# Editing a nanobody against a cyanovirin-N family protein

The target was a cyanovirin-N family protein from leotiomyceta, possibly a single domain of it.

Target sequence: MTFYHTAEDIHIDDGHVLKARLQKADGEWEDAEIDLNNHIGNDNGNFVWDGENFSESAEDIHFALEGDGDVPVLRATLMDVEGNGQARDLNLGERISNQDGSFCYGEHSHSGID

Starting nanobody, numbered sequentially: QVKLEESGGGSVQAGGSLRLSCAASGHTFRIHPTGWFRQVPGKEREGVARISGSGRYTWYADSVRDRFTISQDNAKNTVYLQMNSLKLEDTAIYYCTLLGVRDRSSSKLVNVWGQGTQVTVSS

Structure prediction before any mutation:
């Protein structure tokens, strides 16, 4: 389950800071942020997890909801080694989750049942 | 500000080899594609070789493929261009370039250029 179901007002600041209000286990809401430049890189025009500073070689960076509103997607145009921009998306739910009102970076759940 | 310094240029006879180096300050090569361009006076700059920030992906111009090798040393924050089997046509000013660096004021990608190093190949 991605963080979307327990998040409101999801957006990207400065091209690399994911921000939202996240719901805690007690039902209260909290402002949260995570710097995607600490976790996402650009390798030859492709997003890579466990990388860094993707925004430094990217344009048109934004957040979008895909699928039935369940897929939190990072979109950007990434520079490749040929000097071309490549439009890409990355499912943020793969590695980012809500842990009691805070963003958590790591492995996503394998079960898919909450 | 990012600064790029090239070294290793000089004169060599045809068939010889040279190794160019590019060191960056204020930037880590791990996060941007890096490349070499060259320019013969009176002509436009042309791309020579490029390497991705991870070092896993490379590109070479057809005129230098199999003779030139681009590589990086992350510990030294340095990119190299090994030039073997040099030809008269390789005589040019060689520039180290960071490709597609985000310009904070415009949010557009721009290239950052070094000062250049002369390579002269003689018969």
């Amino acid at each position: 389950m991605t963080f979307y179901h327990t998040a409101e007002d999801i957006h990207i600041d400065d091209g690399h800071v994911l921000k939202a209000r996240l719901q805690k286990a007690d039902g209260e809401w909290e402002d949260a942020e995570i710097d995607l430049n600490n976790h996402i890189g650009n390798d030859n025009g492709n997003f890579v997890w466990d990388g860094e500073n993707f925004s430094e070689s990217a344009e048109d960076i934004h957040f979008a909801l895909e699928g039935d509103g369940d897929v939190p997607v990072l979109r950007a145009t990434l520079m490749d080694v040929e000097g071309n921009g490549q439009a890409r998306d990355l499912n943020l739910g793969e590695r980012i989750s809500n842990q009691d009102g805070s963003f958590c970076y790591g492995e996503h759940s394998h079960s898919g049942i909450d | 500000q990012v600064k790029l310094e090239e070294s290793g240029g000089g004169s060599v006879q045809a068939g010889g080899s040279l190794r160019l180096s590019c060191a960056a300050s204020g930037h880590t090569f791990r996060i941007h594609p890096t490349g070499w361009f060259r320019q013969v006076p009176g002509k436009e700059r042309e791309g020579v070789a490029r390497i991705s920030g991870s070092g896993r992906y490379t590109w070479y111009a057809d005129s230098v493929r199999d003779r030139f090798t681009i590589s990086q040393d992350n510990a030294k924050n340095t990119v190299y261009l090994q030039m073997n089997s040099l030809k008269l046509e390789d005589t040019a000013i060689y520039y180290c370039t960071l490709l597609g660096v985000r310009d904070r004021s415009s949010s557009k990608l721009v290239n950052v250029w070094g000062q250049g190093t002369q390579v002269t190949v003689s018969s």

Every structure and outcome here comes from computation, not from measurement.

## Round 1: I51W/L109R

These edits enlarged I51 in CDR2 and put a charge in place of L109 in CDR3. Neither residue had known contacts, because the starting design could not be placed reliably on the target. The pair was predicted to reduce affinity. Its placement was also uncertain, leaving the drop unexplained.

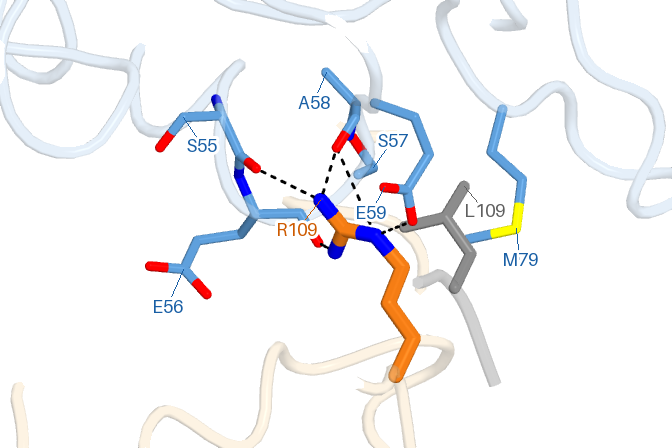
L109R near target S55 to E59 and M79, with the old side chain in gray, the new one in orange and the target in blue. Here and below, any dashes link polar atoms that lie close in one sampled model; the text follows the consensus of the predictions, so the two can differ.

## Round 2: R102T

Still on the starting design, a long, charged CDR3 arginine became a short threonine. The modelled variant engaged the target less strongly than the parent, and no dependable pose emerged to show why.

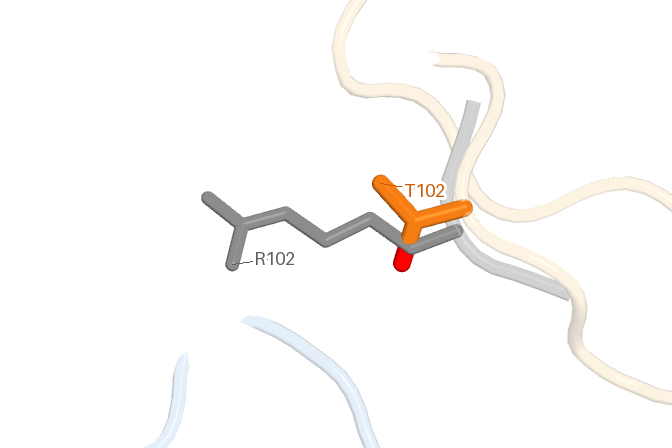
R102T, with the old binder overlaid on the new pose and no target residue close enough to draw.

## Round 3: Y57F/L109G

This round removed the hydroxyl of Y57 in CDR2 and the whole side chain of L109. Predicted binding came out worse. With two edits and no settled pose, neither could be singled out.

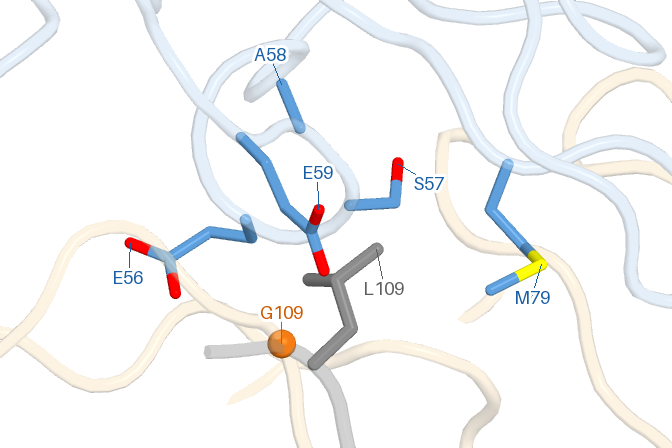
L109G beside target E56 to E59 and M79.

## Round 4: R50L

R50 in CDR2, whose partners were likewise unknown, became a hydrophobic leucine. With this edit, the binder was expected to bind less strongly. The complex remained unresolved, so the starting design stayed the parent.

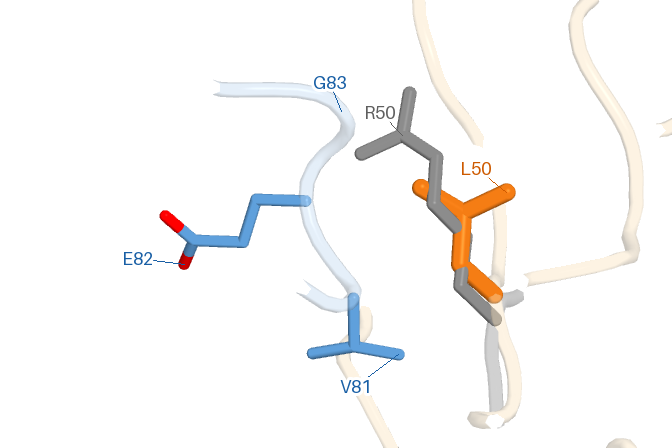
R50L near target V81, E82 and G83.

## Round 5: R102M

Methionine kept much of the reach of R102 without its charge. The prediction suggested poorer binding, again without a trustworthy pose. Both replacements had now fallen short of arginine, hinting that its polar tip mattered.

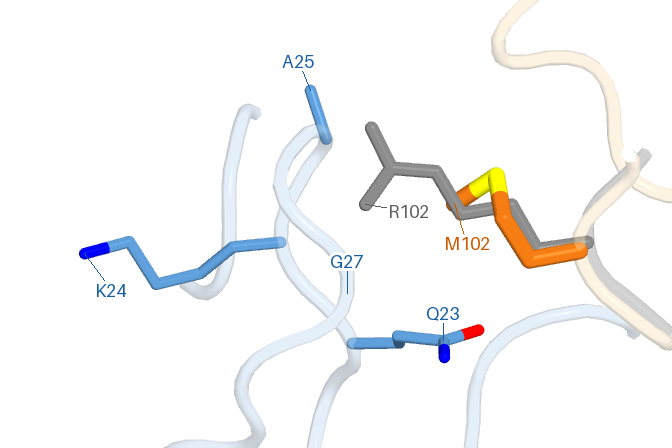
R102M near target Q23, K24, A25 and G27, with the old binder overlaid on the new pose.

## Round 6: F29I/R50N

Here F29 in CDR1 became isoleucine and R50 a short, neutral asparagine. The combination was predicted to enhance affinity and became the parent.

The binder now had a credible pose. N50 rested against target V81 and hydrogen-bonded to its backbone, while I29 found no consistent partner. A compact amide can satisfy an exposed backbone group, which leucine's side chain cannot. That is a plausible reason for the gain, though neither edit was tested alone.

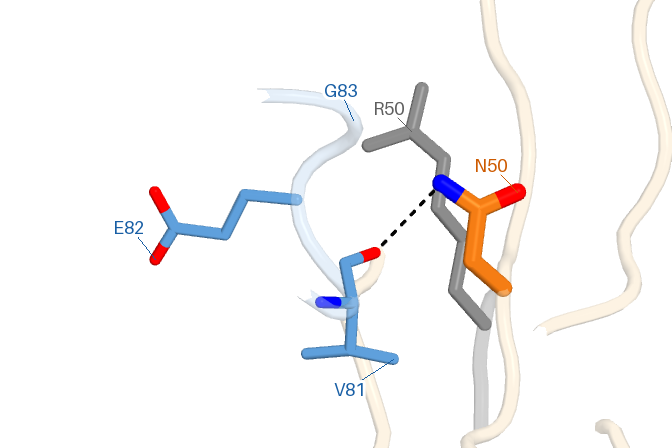
R50N beside target V81, E82 and G83.

## Round 7: W59H/R104M

In the parent, W59 in CDR2 lay against V81 and E82 of the target, and R104 in CDR3 formed a salt bridge with target D14. The edits shrank the ring and removed the charge. In the model, this variant engaged the target far less strongly and lost its defined pose. Reduced cover over the valine, the missing charge pair or both could have been responsible.

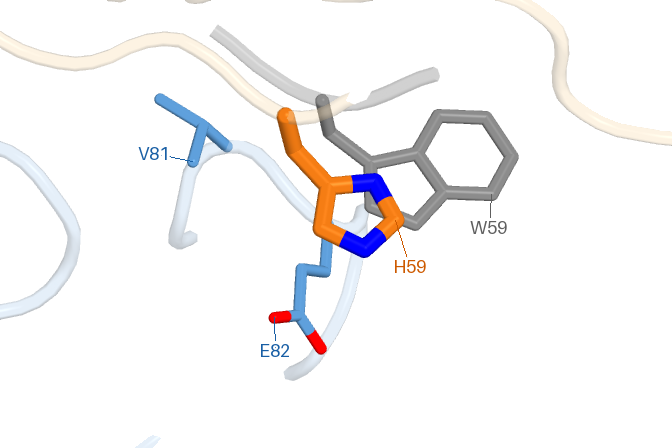
W59H next to target V81 and E82.

## Round 8: Y57F/L99R

Y57 sat against target D43, N44 and V81, while L99 in CDR3 only grazed target M79 and V81. The edits removed the tyrosine's hydroxyl and replaced the leucine with arginine. Against the parent, computed binding was far worse, with no reliable placement. The hydroxyl may have suited its polar neighbours, or a charge may have been unwelcome beside two hydrophobic side chains.

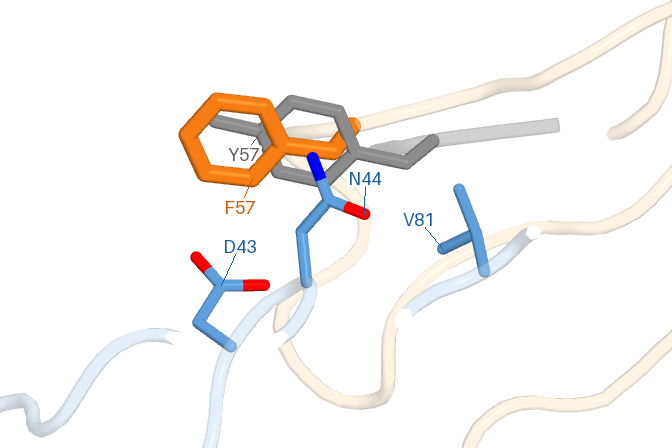
Y57F with target D43, N44 and V81.

## Round 9: P33T

P33 in CDR1 made only faint contact with target S57, M79 and D80. With threonine there, the binder was expected to bind more strongly, and the edit was kept.

T33 packed against target V81. The binder's neighbouring H32 traded its contact with target S57 for a hydrogen bond to the backbone of target E56. Threonine's small, branched side chain probably suited the valine, and removing proline may have let the loop adjust.

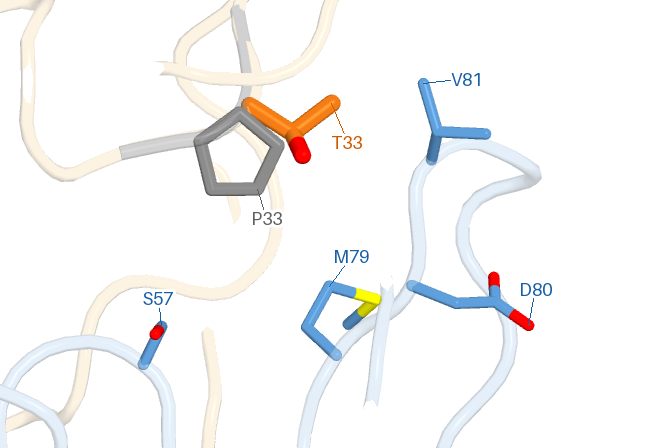
P33T among target S57, M79, D80 and V81.

## Round 10: V101R

V101 in CDR3 just brushed target E56. Arginine in its place was predicted to improve binding and was carried forward.

R101 was itself only in light contact with E56. The binder's H32 returned to target S57 and lost its backbone hydrogen bond, and its I31 left target E56. These contacts do not explain the gain, although a positive charge might be generally attracted to this acidic surface.

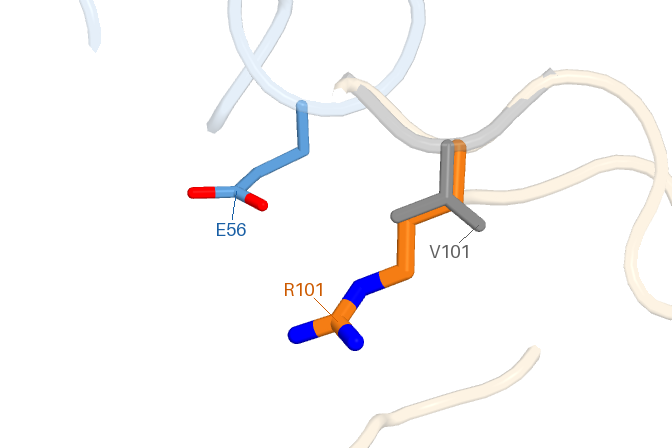
R101, from the V101R edit, near target E56.

## Round 11: N111S

N111 in CDR3 had no lasting contact with the target. Shortening it to serine was predicted to lower affinity, so the edit was dropped. S111 had no partner either, and the binder's I31 regained target E56. Nothing at the interface accounted for the loss.

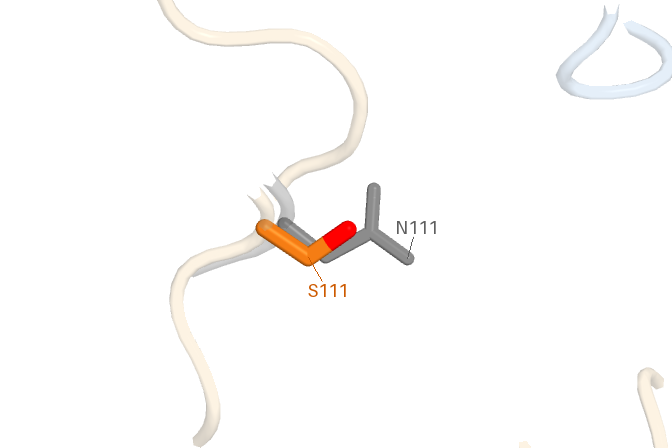
N111S, with no target residue close enough to draw.

## Round 12: T28S/G100L

T28 in CDR1 had no regular partner, and G100 in CDR3 only skimmed target E56, S57 and M79. With serine and leucine in their places, the modelled binder engaged the target more strongly and became the parent.

S28 stayed out of contact, but L100 settled against target M79 and G83. The binder's R102 left target I61 and gained hydrogen bonds to the backbone of target S55 and A58. Its H32 and N50 lost their packing against target E56 and V81, respectively. Leucine probably covered hydrophobic surface that glycine had left bare, though a contribution from T28S cannot be excluded.

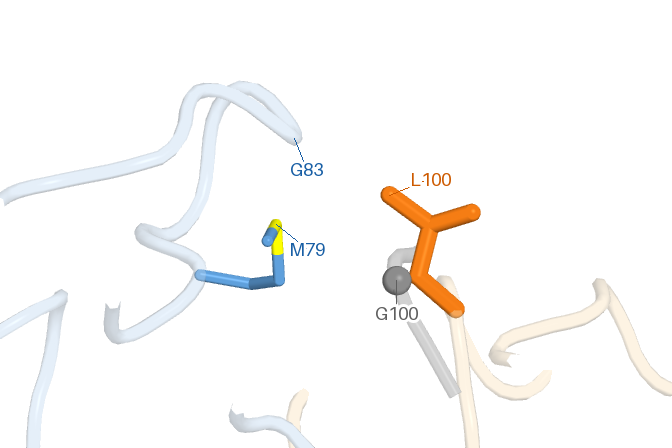
G100L beside target M79 and G83.

## Round 13: L109N

L109 lay across target S57, E59 and M79, and asparagine offered a similar size with a polar end. The predicted result was far worse, and the pose became uncertain. This single edit suggested that the site needed a nonpolar side chain, probably to cover the methionine.

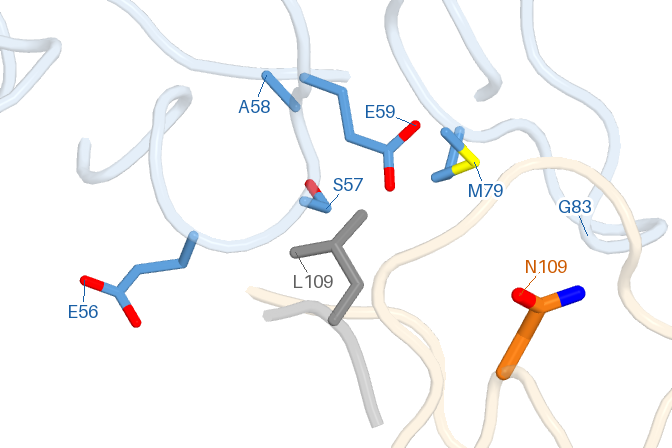
L109N near target E56 to E59, M79 and G83, with the variant overlaid on the earlier design's pose.

## Round 14: L100W

L100, which contacted target M79 and G83, was enlarged to tryptophan. So edited, the binder was expected to bind less strongly, and leucine stayed.

W100 kept both partners and also reached target V81 and E82, while the binder's H32 regained target E56. Touching more of the target did not mean a better fit, perhaps because the rigid ring crowded the site.

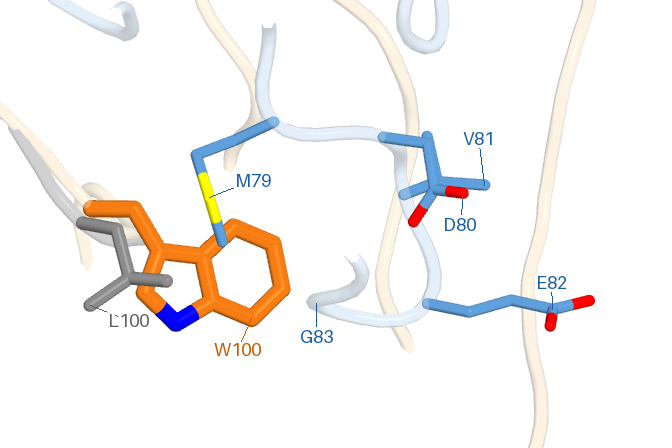
L100W alongside target M79 to G83.

## Round 15: L100K

The same leucine, against target M79 and G83, next became lysine. Predicted binding was about the same, and the parent was retained.

K100 still packed on target M79 but not G83. The binder's N50, L99 and L109 gained packing against target V81, G83 and A58, respectively. Lysine's flexible hydrocarbon stem could plausibly stand in for leucine without tryptophan's bulk.

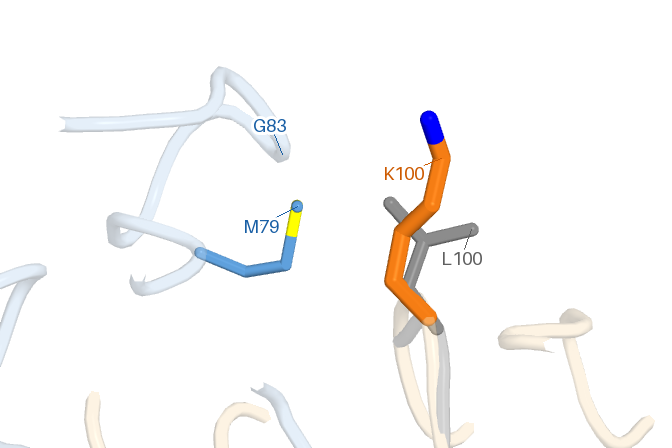
L100K with target M79 and G83.

## Round 16: S52Y

S52 in CDR2 sat at the edge of contact with target D43 and V81. Tyrosine there was predicted to reduce affinity sharply, and no convincing pose remained. The binder's Y57 already lay against both residues, so there was probably little room for another ring.

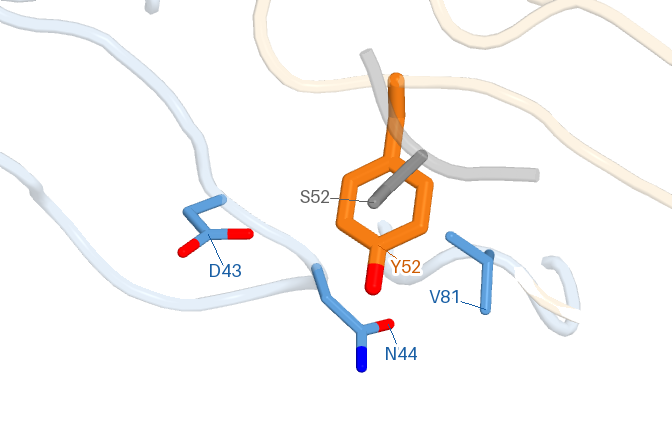
S52Y near target D43, N44 and V81.

## Round 17: N50F/L99F

N50 hydrogen-bonded to the backbone of target V81, and L99 lightly touched target D80 to G83. With both changed to phenylalanine, the modelled binder engaged the target far less strongly and could no longer be placed with confidence. Phenylalanine cannot supply that hydrogen bond, and two added rings may have overfilled the space, but the effects could not be separated.

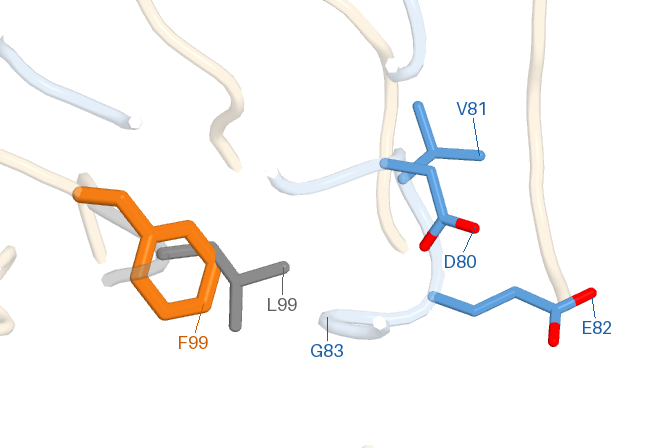
L99F near target D80 to G83, with the variant overlaid on the earlier design's pose.

## What this target wants from a binder

The best design was the round 12 parent, carrying T28S/F29I/P33T/R50N/G100L/V101R. It had a confidently modelled interface and far better predicted binding than the start.

Final sequence: QVKLEESGGGSVQAGGSLRLSCAASGHSIRIHTTGWFRQVPGKEREGVANISGSGRYTWYADSVRDRFTISQDNAKNTVYLQMNSLKLEDTAIYYCTLLLRRDRSSSKLVNVWGQGTQVTVSS

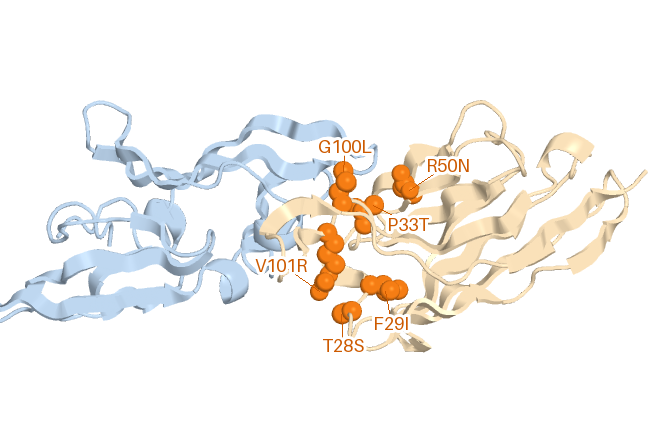
The final complex, with the target in pale blue, the binder in pale orange and side chains that differ from the start as orange spheres.

The predictions favor a close fit around target V81 and M79. Around V81, that means a small threonine at binder position 33, an amide at 50 to bond with the backbone, and the rings of Y57 and W59, though those two were changed only alongside other edits. Over M79, they favor a nonpolar leucine at binder position 109 and a flexible, moderately sized side chain at 100, where leucine and lysine did about equally well.

They also favor keeping binder R102, which hydrogen-bonded to the backbone of the target's S55 to A58 stretch, and, for less clear reasons, R101 and N111. Three unedited binder residues completed the interface: I31 against target E52 and N53, H32 against target S57, and S54 hydrogen-bonded to target D43.

The predictions argue against large rings at binder positions 52 and 100, a polar residue at 109 and a purely hydrophobic one at 50. Arginine and phenylalanine at 99 also deserve caution, although each was tried only as half of a pair.